Minibinder mutations against a Knr4/Smi1-like domain-containing protein

The target is a Knr4/Smi1-like domain-containing protein from Bacteroidota, possibly just one domain of it.

Target sequence: MHYFEKAKKIIEKYRTLGEQKLNDGTVLIGKAPHVAPHAWLNKLFPVLNLSQIKSIEQTIGAKIPEDYRDFLLNYSNGLKVFIDTLSLDGLRLKSGRTLESAWQPYSIFTPNVEERIEGALSQHFFIGGYSWDGSLLYIDRTTNKVHRCNKNSIKPLNSWNNFQDMLIMELERLDLLFDDNGVEKDKNKPTTP

Starting binder sequence: VIKELMSEDSRKAWRTLEGAIALKNVFKSELKYNPSLSLRDRQAIRDVVIFLEYWISELEAAQ

Here is the predicted structure of the unmutated complex.
């Protein structure tokens, strides 16, 4: 099974709790009234085109690693799952103060340009993170591995062989932490690996 | 950061107009007075304030 089909099974599991497709192609999955009115568990965003990929790379001053570039082009402009327990970064395309502007990925520029960890090397490309402690995910392009790190240090806390393995394994792990209604089984337990 | 600013009781409080306004003000105060917030956390809090402004508008219209 293609890795994103496995990922989609977990993300789309909550369709029975509701699904809404916005005009721009954003997909909201699983109403979460236990969190807030209008809260959604999982969010997929419309894919980027090649021009937008080039714009990101020009701004960062580095190429997006192939595995993540393919994700942005073919599957989603970032990701937010279990509210934002795990998020993958993308291009923010919406401005203003409308409700729809709150349904966007976190900016890929924040960890790669604006708040890049001191000590990050040129091979380190940041792709997302965890809401529990603000820890970050990056790809090391010399090894193609994904690492989790603290928000203040590039030192790996967790590692995966590639982006596909990280996404599947983390979605599978997180799926065990939430019930069929998307409610955390233990609100006091860290949601990081 | 959002989970740290929201307790279980705070989440229930925003079901009312008064509670939603109070919660919005807590988040706006964090943006204004907490210089150690990361830009990612600031972005998350701004998004929550947008949700609360929309929700407050709905509660006002329902009165």
């Amino acid at each position: 099974m293609h890795y994103f089909e496995k990922a989609k099974k977990i993300i789309e599991k909550y369709r029975t709790l509701g699904e809404q497709k916005l005009n721009d192609g954003t997909v909201l999955i699983g109403k979460a009234p236990h969190v807030a009115p209008h809260a959604w568990l999982n969010k997929l965003f419309p894919v980027l085109n090649l021009s937008q990929i080039k714009s990101i790379e020009q701004t960062i001053g580095a190429k997006i690693p192939e595995d993540y570039r393919d994700f942005l082009l073919n599957y989603s402009n970032g990701l937010k799952v279990f509210i934002d327990t795990l998020s993958l970064d993308g291009l923010r395309l919406k401005s203003g103060r409308t409700l729809e502007s709150a349904w966007q990925p976190y900016s890929i520029f924040t960890p790669n340009v604006e708040e890049r960890i001191e000590g990050a090397l040129s091979q380190h490309f940041f792709i997302g993170g965890y809401s529990w402690d603000g820890s970050l995910l990056y790809i090391d392009r010399t090894t193609n591995k994904v690492h989790r790190c603290n928000k203040n240090s590039i030192k790996p806390l967790n590692s995966w062989n590639n982006f596909q393995d990280m996404l599947i394994m983390e979605l599978e792990r997180l799926d065990l932490l939430f019930d069929d209604n998307g409610v955390e089984k233990d609100k006091n337990k860290p949601t990081t690996p | 950061v959002i989970k740290e600013l929201m307790s279980e009781d705070s989440r229930k409080a925003w079901r009312t107009l008064e509670g939603a306004i109070a919660l919005k003000n807590v988040f706006k105060s964090e943006l204004k007075y907490n210089p150690s917030l990361s830009l990612r956390d600031r972005q998350a809090i701004r998004d929550v304030v947008i949700f609360l402004e929309y929700w407050i508008s709905e509660l006002e219209a329902a009165q």

All structures and changes in binding described here are predicted, not measured.

The first design changes S to I at position 38, in a binder loop, and is predicted to destabilize the complex relative to the parent sequence (the best design so far, here the starting one). The serine only grazes target E115. With isoleucine, the binder cannot be placed on the target with confidence, so the new contacts are unknown. A branched hydrophobic side chain may suit this loop poorly, but that is a guess. The mutation is dropped.

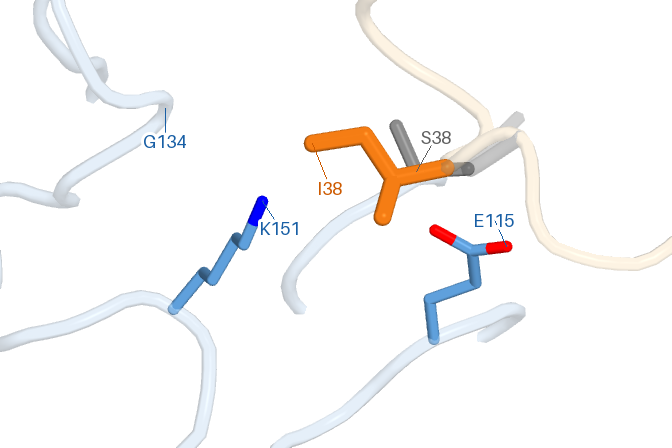
S to I at binder position 38 near target E115, G134 and K151, with the old side chain gray, the new one orange and target residues blue. In every panel, a dashed line is a polar contact in that particular model; only those that persist from model to model count as bonds in the text.

In this binder, E to T at position 53, in helix 4, does not alter predicted binding. The glutamate forms a salt bridge with target R97, whereas the shorter, uncharged threonine makes no lasting contact. Binder Q43 also gains a hydrogen bond to target T110. The salt bridge appears dispensable, as solvent-exposed ones often are. The parent sequence is kept.

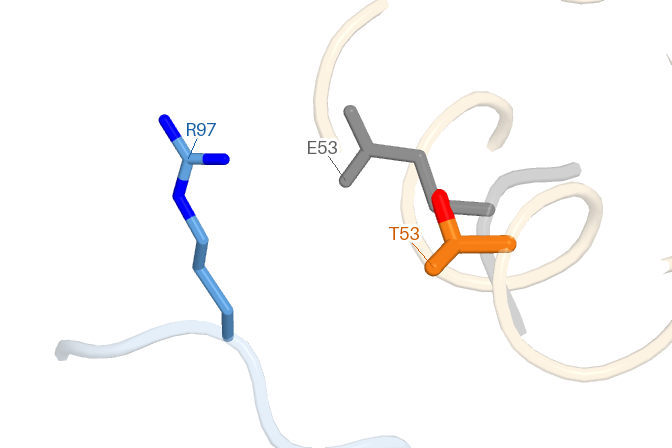
E to T at binder position 53, with target R97.

Predicted binding under R to L at position 11, in helix 2, is preserved. The arginine sits near the like charge of target K187, while leucine rests against target V35. Trading a possible repulsion for a hydrophobic contact looks favorable on paper, and the contacts do not explain why it brings no gain. Arginine stays.

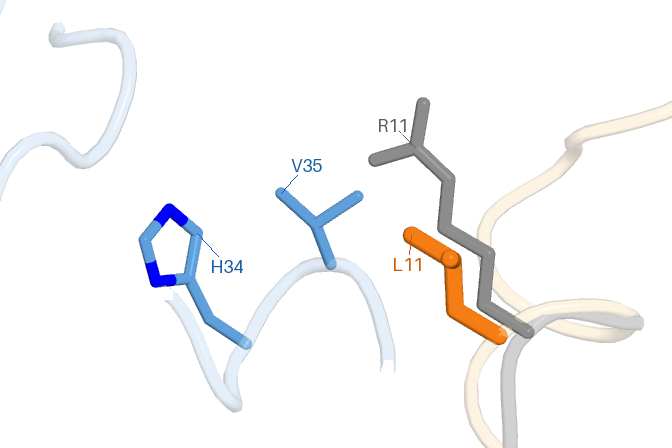
R to L at binder position 11, with target H34 and V35.

The binder is next changed by F to R at position 51, in helix 4. What follows is a large enhancement of predicted binding. The phenylalanine lies against target L99, A102 and W103, and arginine keeps these partners while also reaching target H38. Its long, flexible chain can probably cover the hydrophobic surface and leave the charged tip in more polar surroundings.

Other contacts shift too. Binder K3 trades its salt bridge with target E184 for contact with target W132, binder Q43 hydrogen-bonds to target T110, binder R46 approaches the like charge of target R92, and binder Y54 leaves target H38. This design becomes the parent sequence.

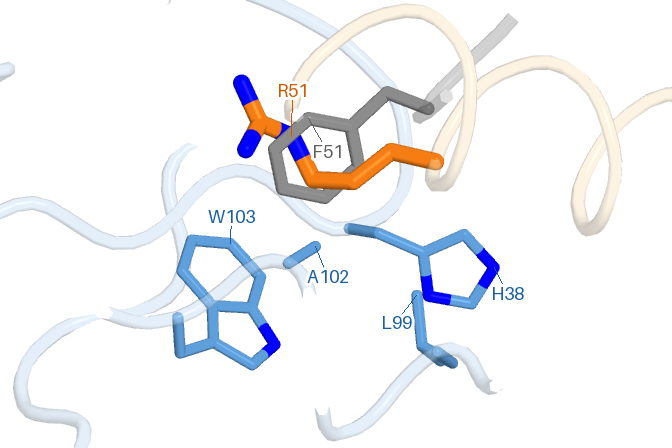
F to R at binder position 51, with target H38, L99, A102 and W103.

Consider Q to E at position 43, in helix 4. It is not expected to change binding. Glutamate retains the glutamine's contact with target R92 and its hydrogen bond to the backbone of target S107, but gives up contact with target Y106 and the hydrogen bond to target T110. A negative charge near that arginine may offset the losses, although no salt bridge appears. Glutamine is retained.

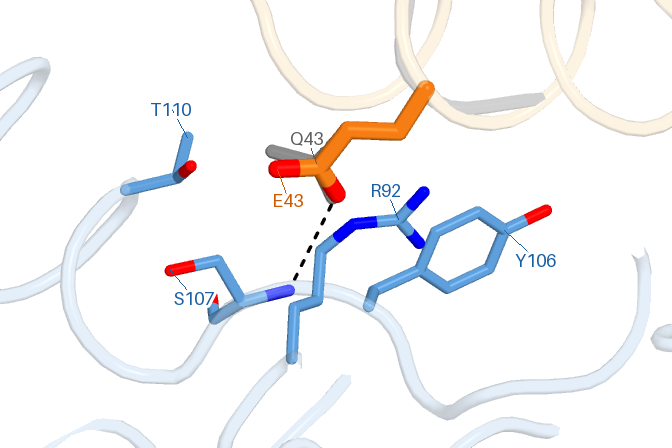
Q to E at binder position 43, with target R92, Y106, S107 and T110.

Here I to A at position 50, in helix 4, is examined. Predicted binding is diminished by it. Isoleucine fits against target R97 and A102, whereas alanine merely brushes these and target T98 and S101. Among other shifts, binder R46 loses its hydrogen bond to the backbone of target S95, and binder D47 gains a salt bridge with target K80. A methyl group is probably too small to fill this space, and the mutation is discarded.

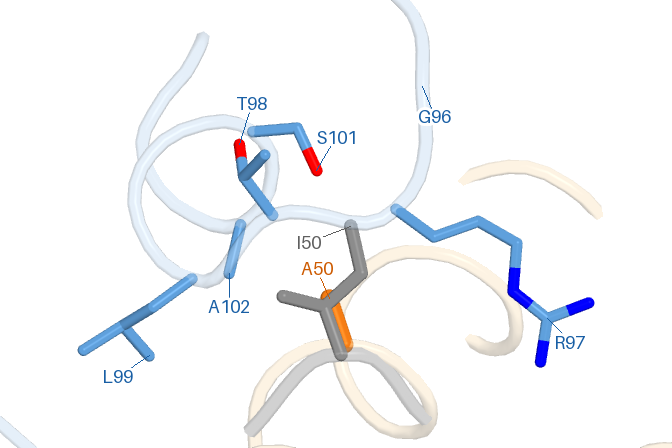
I to A at binder position 50, with target G96, R97, T98, L99, S101 and A102.

The predicted outcome of K to R at position 3, in helix 1, is an unchanged complex. Both side chains lie against target W132, and the only addition is a contact between binder I50 and target S101. Either long, positively charged residue seems to suit the tryptophan. The parent sequence keeps its lysine.

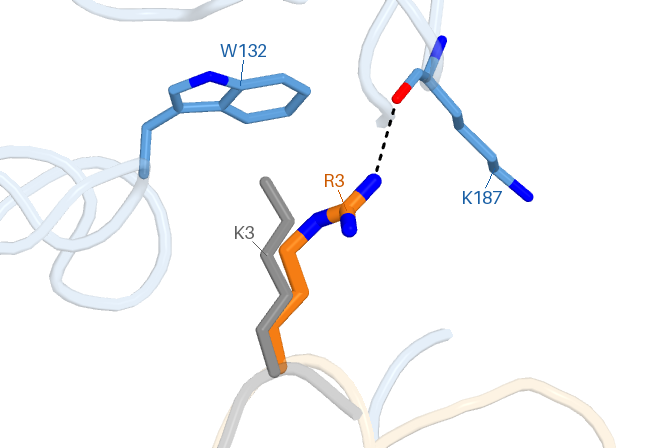
K to R at binder position 3, with target W132 and K187.

In this binder, L to V at position 39, in helix 4, reduces predicted binding. Like leucine, valine contacts target T110, E114 and E115 and makes a backbone hydrogen bond to the last of these, so the contacts do not explain the loss. Valine is shorter and less favorable in helices, and either property could matter. Leucine stays.

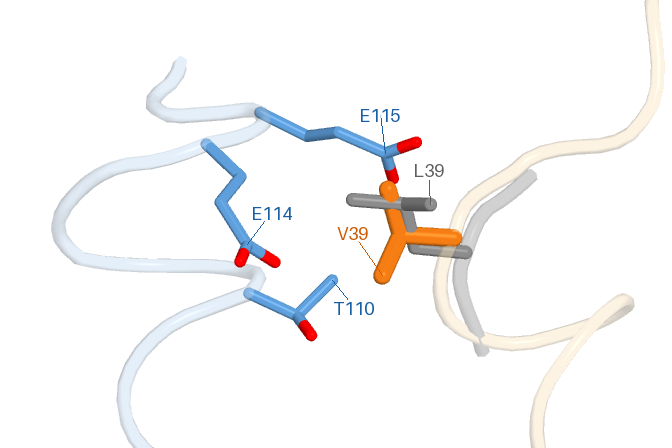
L to V at binder position 39, with target T110, E114 and E115.

Modelled binding under E to Y at position 58, in helix 4, is maintained. The glutamate hydrogen-bonds to target H38, while tyrosine finds no stable partner. Elsewhere, binder I50 picks up target S101. The hydrogen bond, near the end of the helix, seems to contribute little. The mutation is not carried forward.

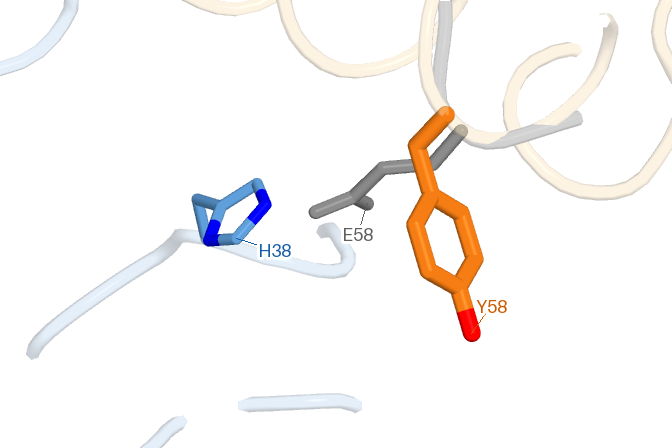
E to Y at binder position 58, with target H38.

The next design has V to Y at position 49, in helix 4, with no net effect on predicted binding. Valine only skims target R97, and the much larger tyrosine does no more. Binder R40 loses its hydrogen bond to target S87, while binder R46 moves away from the like charge of target R97. Position 49 appears too peripheral for added bulk to help, and the parent sequence stands.

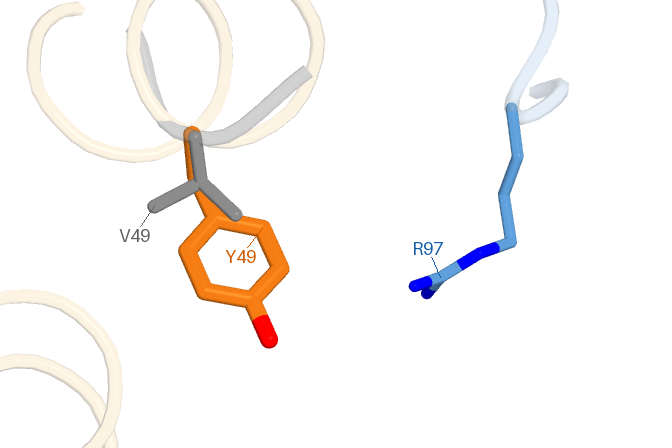
V to Y at binder position 49, with target R97.

Take D to N at position 47, in helix 4. It is predicted to hurt binding severely. The aspartate forms a salt bridge with target R92 and contacts target A102, and asparagine keeps only the latter contact. Binder Q43 and R46 also lose their hydrogen bonds to target T110 and the backbone of target S95, respectively, though binder I50 gains contact with target L99.

Because the two side chains are nearly the same size, the negative charge is probably what counts. It may both anchor target R92 and make the nearby positive charge of binder R46 tolerable. The mutation is rejected.

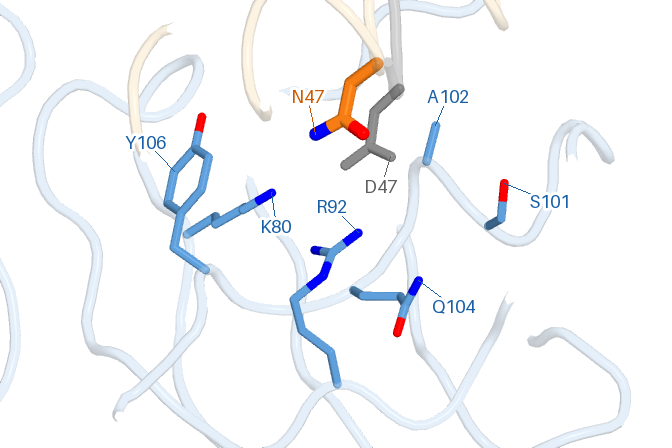
D to N at binder position 47, with target K80, R92, S101, A102, Q104 and Y106.

Here M to Y at position 6, in helix 1, is examined. Predicted binding is enhanced by it. Methionine hardly reaches target V35 and A36, whereas tyrosine settles against target V35 and I83. Binder I2 also gains contact with target Y106 and S131, and binder R11 forms a salt bridge with target E184, while binder R51 and Y54 lose touch with target H38 and T98, respectively. The ring plausibly fills a hydrophobic patch and seats helix 1 more closely. This design, carrying Y6 and R51, becomes the parent sequence.

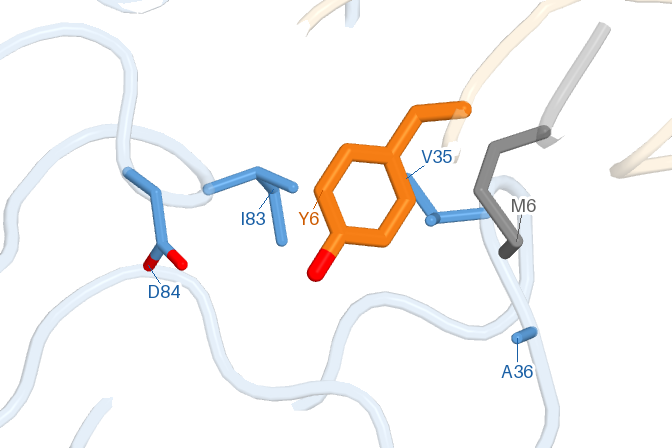
M to Y at binder position 6, with target V35, A36, I83 and D84.

The predicted outcome of K to R at position 3, now alongside binder Y6, is a complex of about the same stability. Arginine keeps the lysine's contact with target W132, adds target S131 and forms a salt bridge with target E184. However, binder R11 loses its own bridge to that glutamate, so the target seems simply to swap partners. Lysine stays.

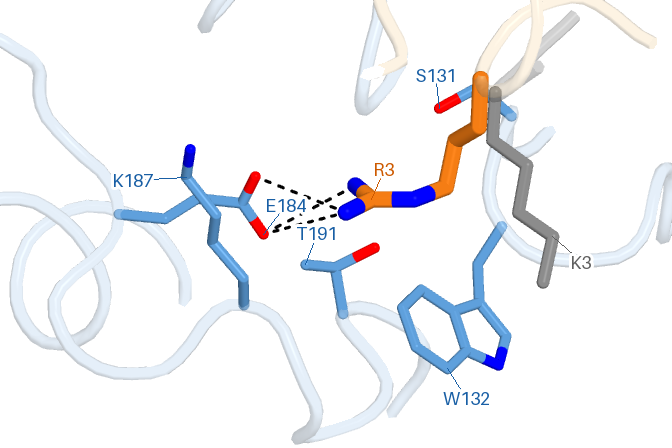
K to R at binder position 3, with target S131, W132, E184 and K187.

In this binder, Y to H at position 54, in helix 4, leaves predicted binding as it is. Tyrosine sits against target H38 and L99. Histidine instead contacts target T98 and L99 and hydrogen-bonds to the backbone of target R97 and L99. Meanwhile binder R15 loses its hydrogen bond to the backbone of target P33, and binder R51 leaves target A39. Gains and losses may cancel, and the parent sequence is kept.

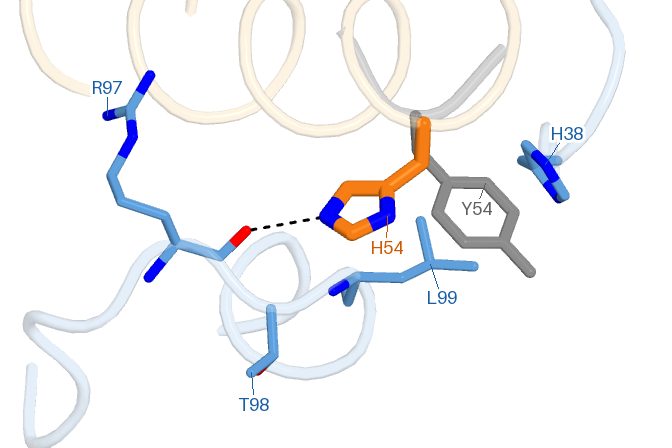
Y to H at binder position 54, with target H38, R97, T98 and L99.

Computed binding under R to E at position 46, in helix 4, is preserved. The arginine hydrogen-bonds to the backbone of target S95 and G96 but lies near the like charges of target R92 and R97. Glutamate holds no persistent contact, while binder D47 gains a salt bridge with target K80. Relief from repulsion and the new bridge may balance the lost hydrogen bonds. The mutation is not adopted.

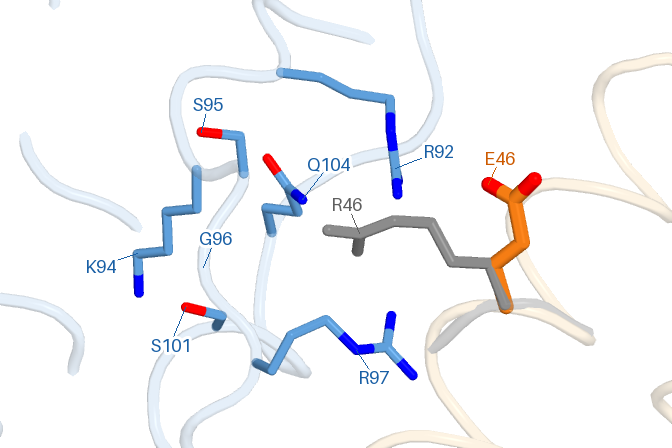
R to E at binder position 46, with target R92, K94, S95, G96, R97, S101 and Q104.

The binder is then changed by Y to Q at position 54, with no net effect on predicted binding. Glutamine gives up the tyrosine's contact with target H38 but stays against target L99, which binder I50 now also reaches. Binder R15 again loses its hydrogen bond to target P33. Tyrosine, histidine and glutamine all touch target L99, suggesting that this contact needs no aromatic ring. Tyrosine remains.

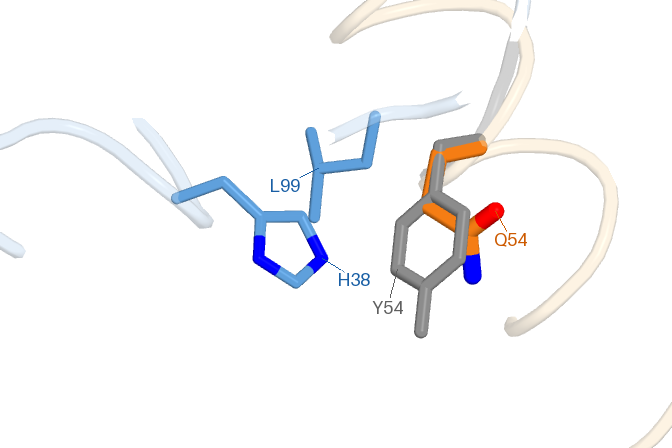
Y to Q at binder position 54, with target H38 and L99.

Consider R to Y at position 51. It is expected to hurt binding greatly. In the parent sequence, arginine lies along target A39, L99, A102 and W103. Tyrosine contacts target H38 and L99 and hydrogen-bonds to the backbone of target H38 and A39, but leaves target A102 and W103. Among more distant shifts, binder I2 loses target Y106, and binder R11 loses its salt bridge with target E184.

Phenylalanine does reach target A102 and W103 and still fares far worse than arginine, so those contacts cannot be the whole explanation. The site probably prefers flexibility, positive charge or both to a rigid ring. Arginine is kept.

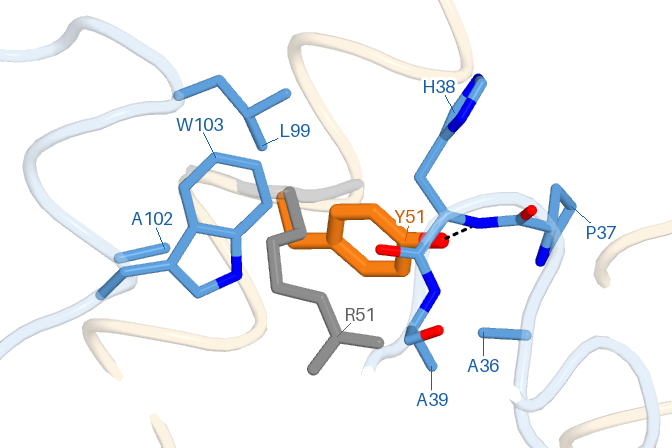
R to Y at binder position 51, with target A36, P37, H38, A39, L99, A102 and W103.

Here I to Y at position 50 is examined. Predicted binding is weakened by it. Tyrosine keeps the isoleucine's contacts with target R97 and S101 but loses target A102. As with alanine, binder R46 loses its hydrogen bond to target S95, and binder K28 nears the like charge of target R97. Since both a smaller and a larger residue fare worse, the space seems to suit a medium-sized aliphatic side chain. Isoleucine stays.

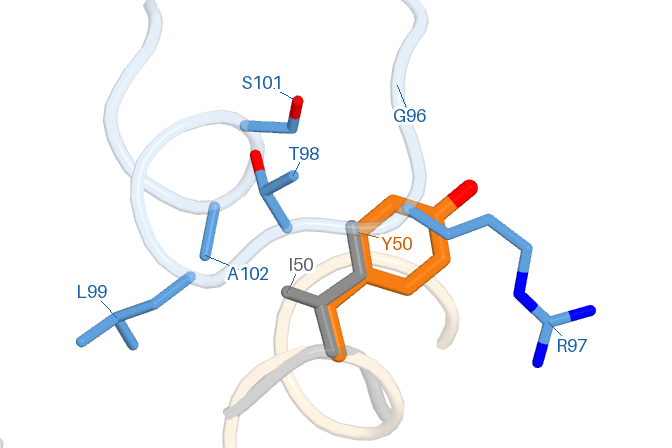
I to Y at binder position 50, with target G96, R97, T98, L99, S101 and A102.

The best design overall combines F to R at position 51 with M to Y at position 6. It is predicted to bind far better than the starting binder, with a confidently modelled interface.

Final binder sequence: VIKELYSEDSRKAWRTLEGAIALKNVFKSELKYNPSLSLRDRQAIRDVVIRLEYWISELEAAQ

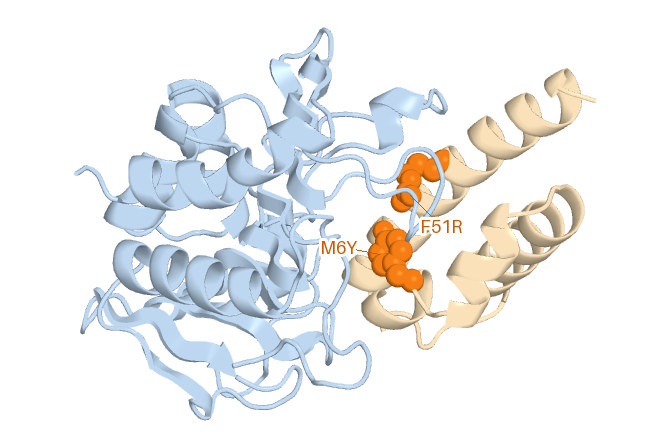
The whole final complex, with the target pale blue, the binder pale orange and the side chains that differ from the start as orange spheres.

The predictions favor a binder anchored by helix 4, with a negative charge at position 47 facing target R92, isoleucine at 50 against target R97 and A102, arginine at 51 along target L99, A102 and W103, and leucine at 39 beside target E114 and E115. In helix 1, they favor tyrosine at position 6 against target V35 and I83. Binder positions 3, 11, 43, 46, 49, 53, 54 and 58 tolerate the mutations tried, even where a salt bridge or hydrogen bond is lost. The predictions argue most strongly against neutralizing position 47 or placing an aromatic ring at 51. They also disfavor a much smaller or larger side chain at 50, valine at 39 and, with less structural certainty, isoleucine at 38.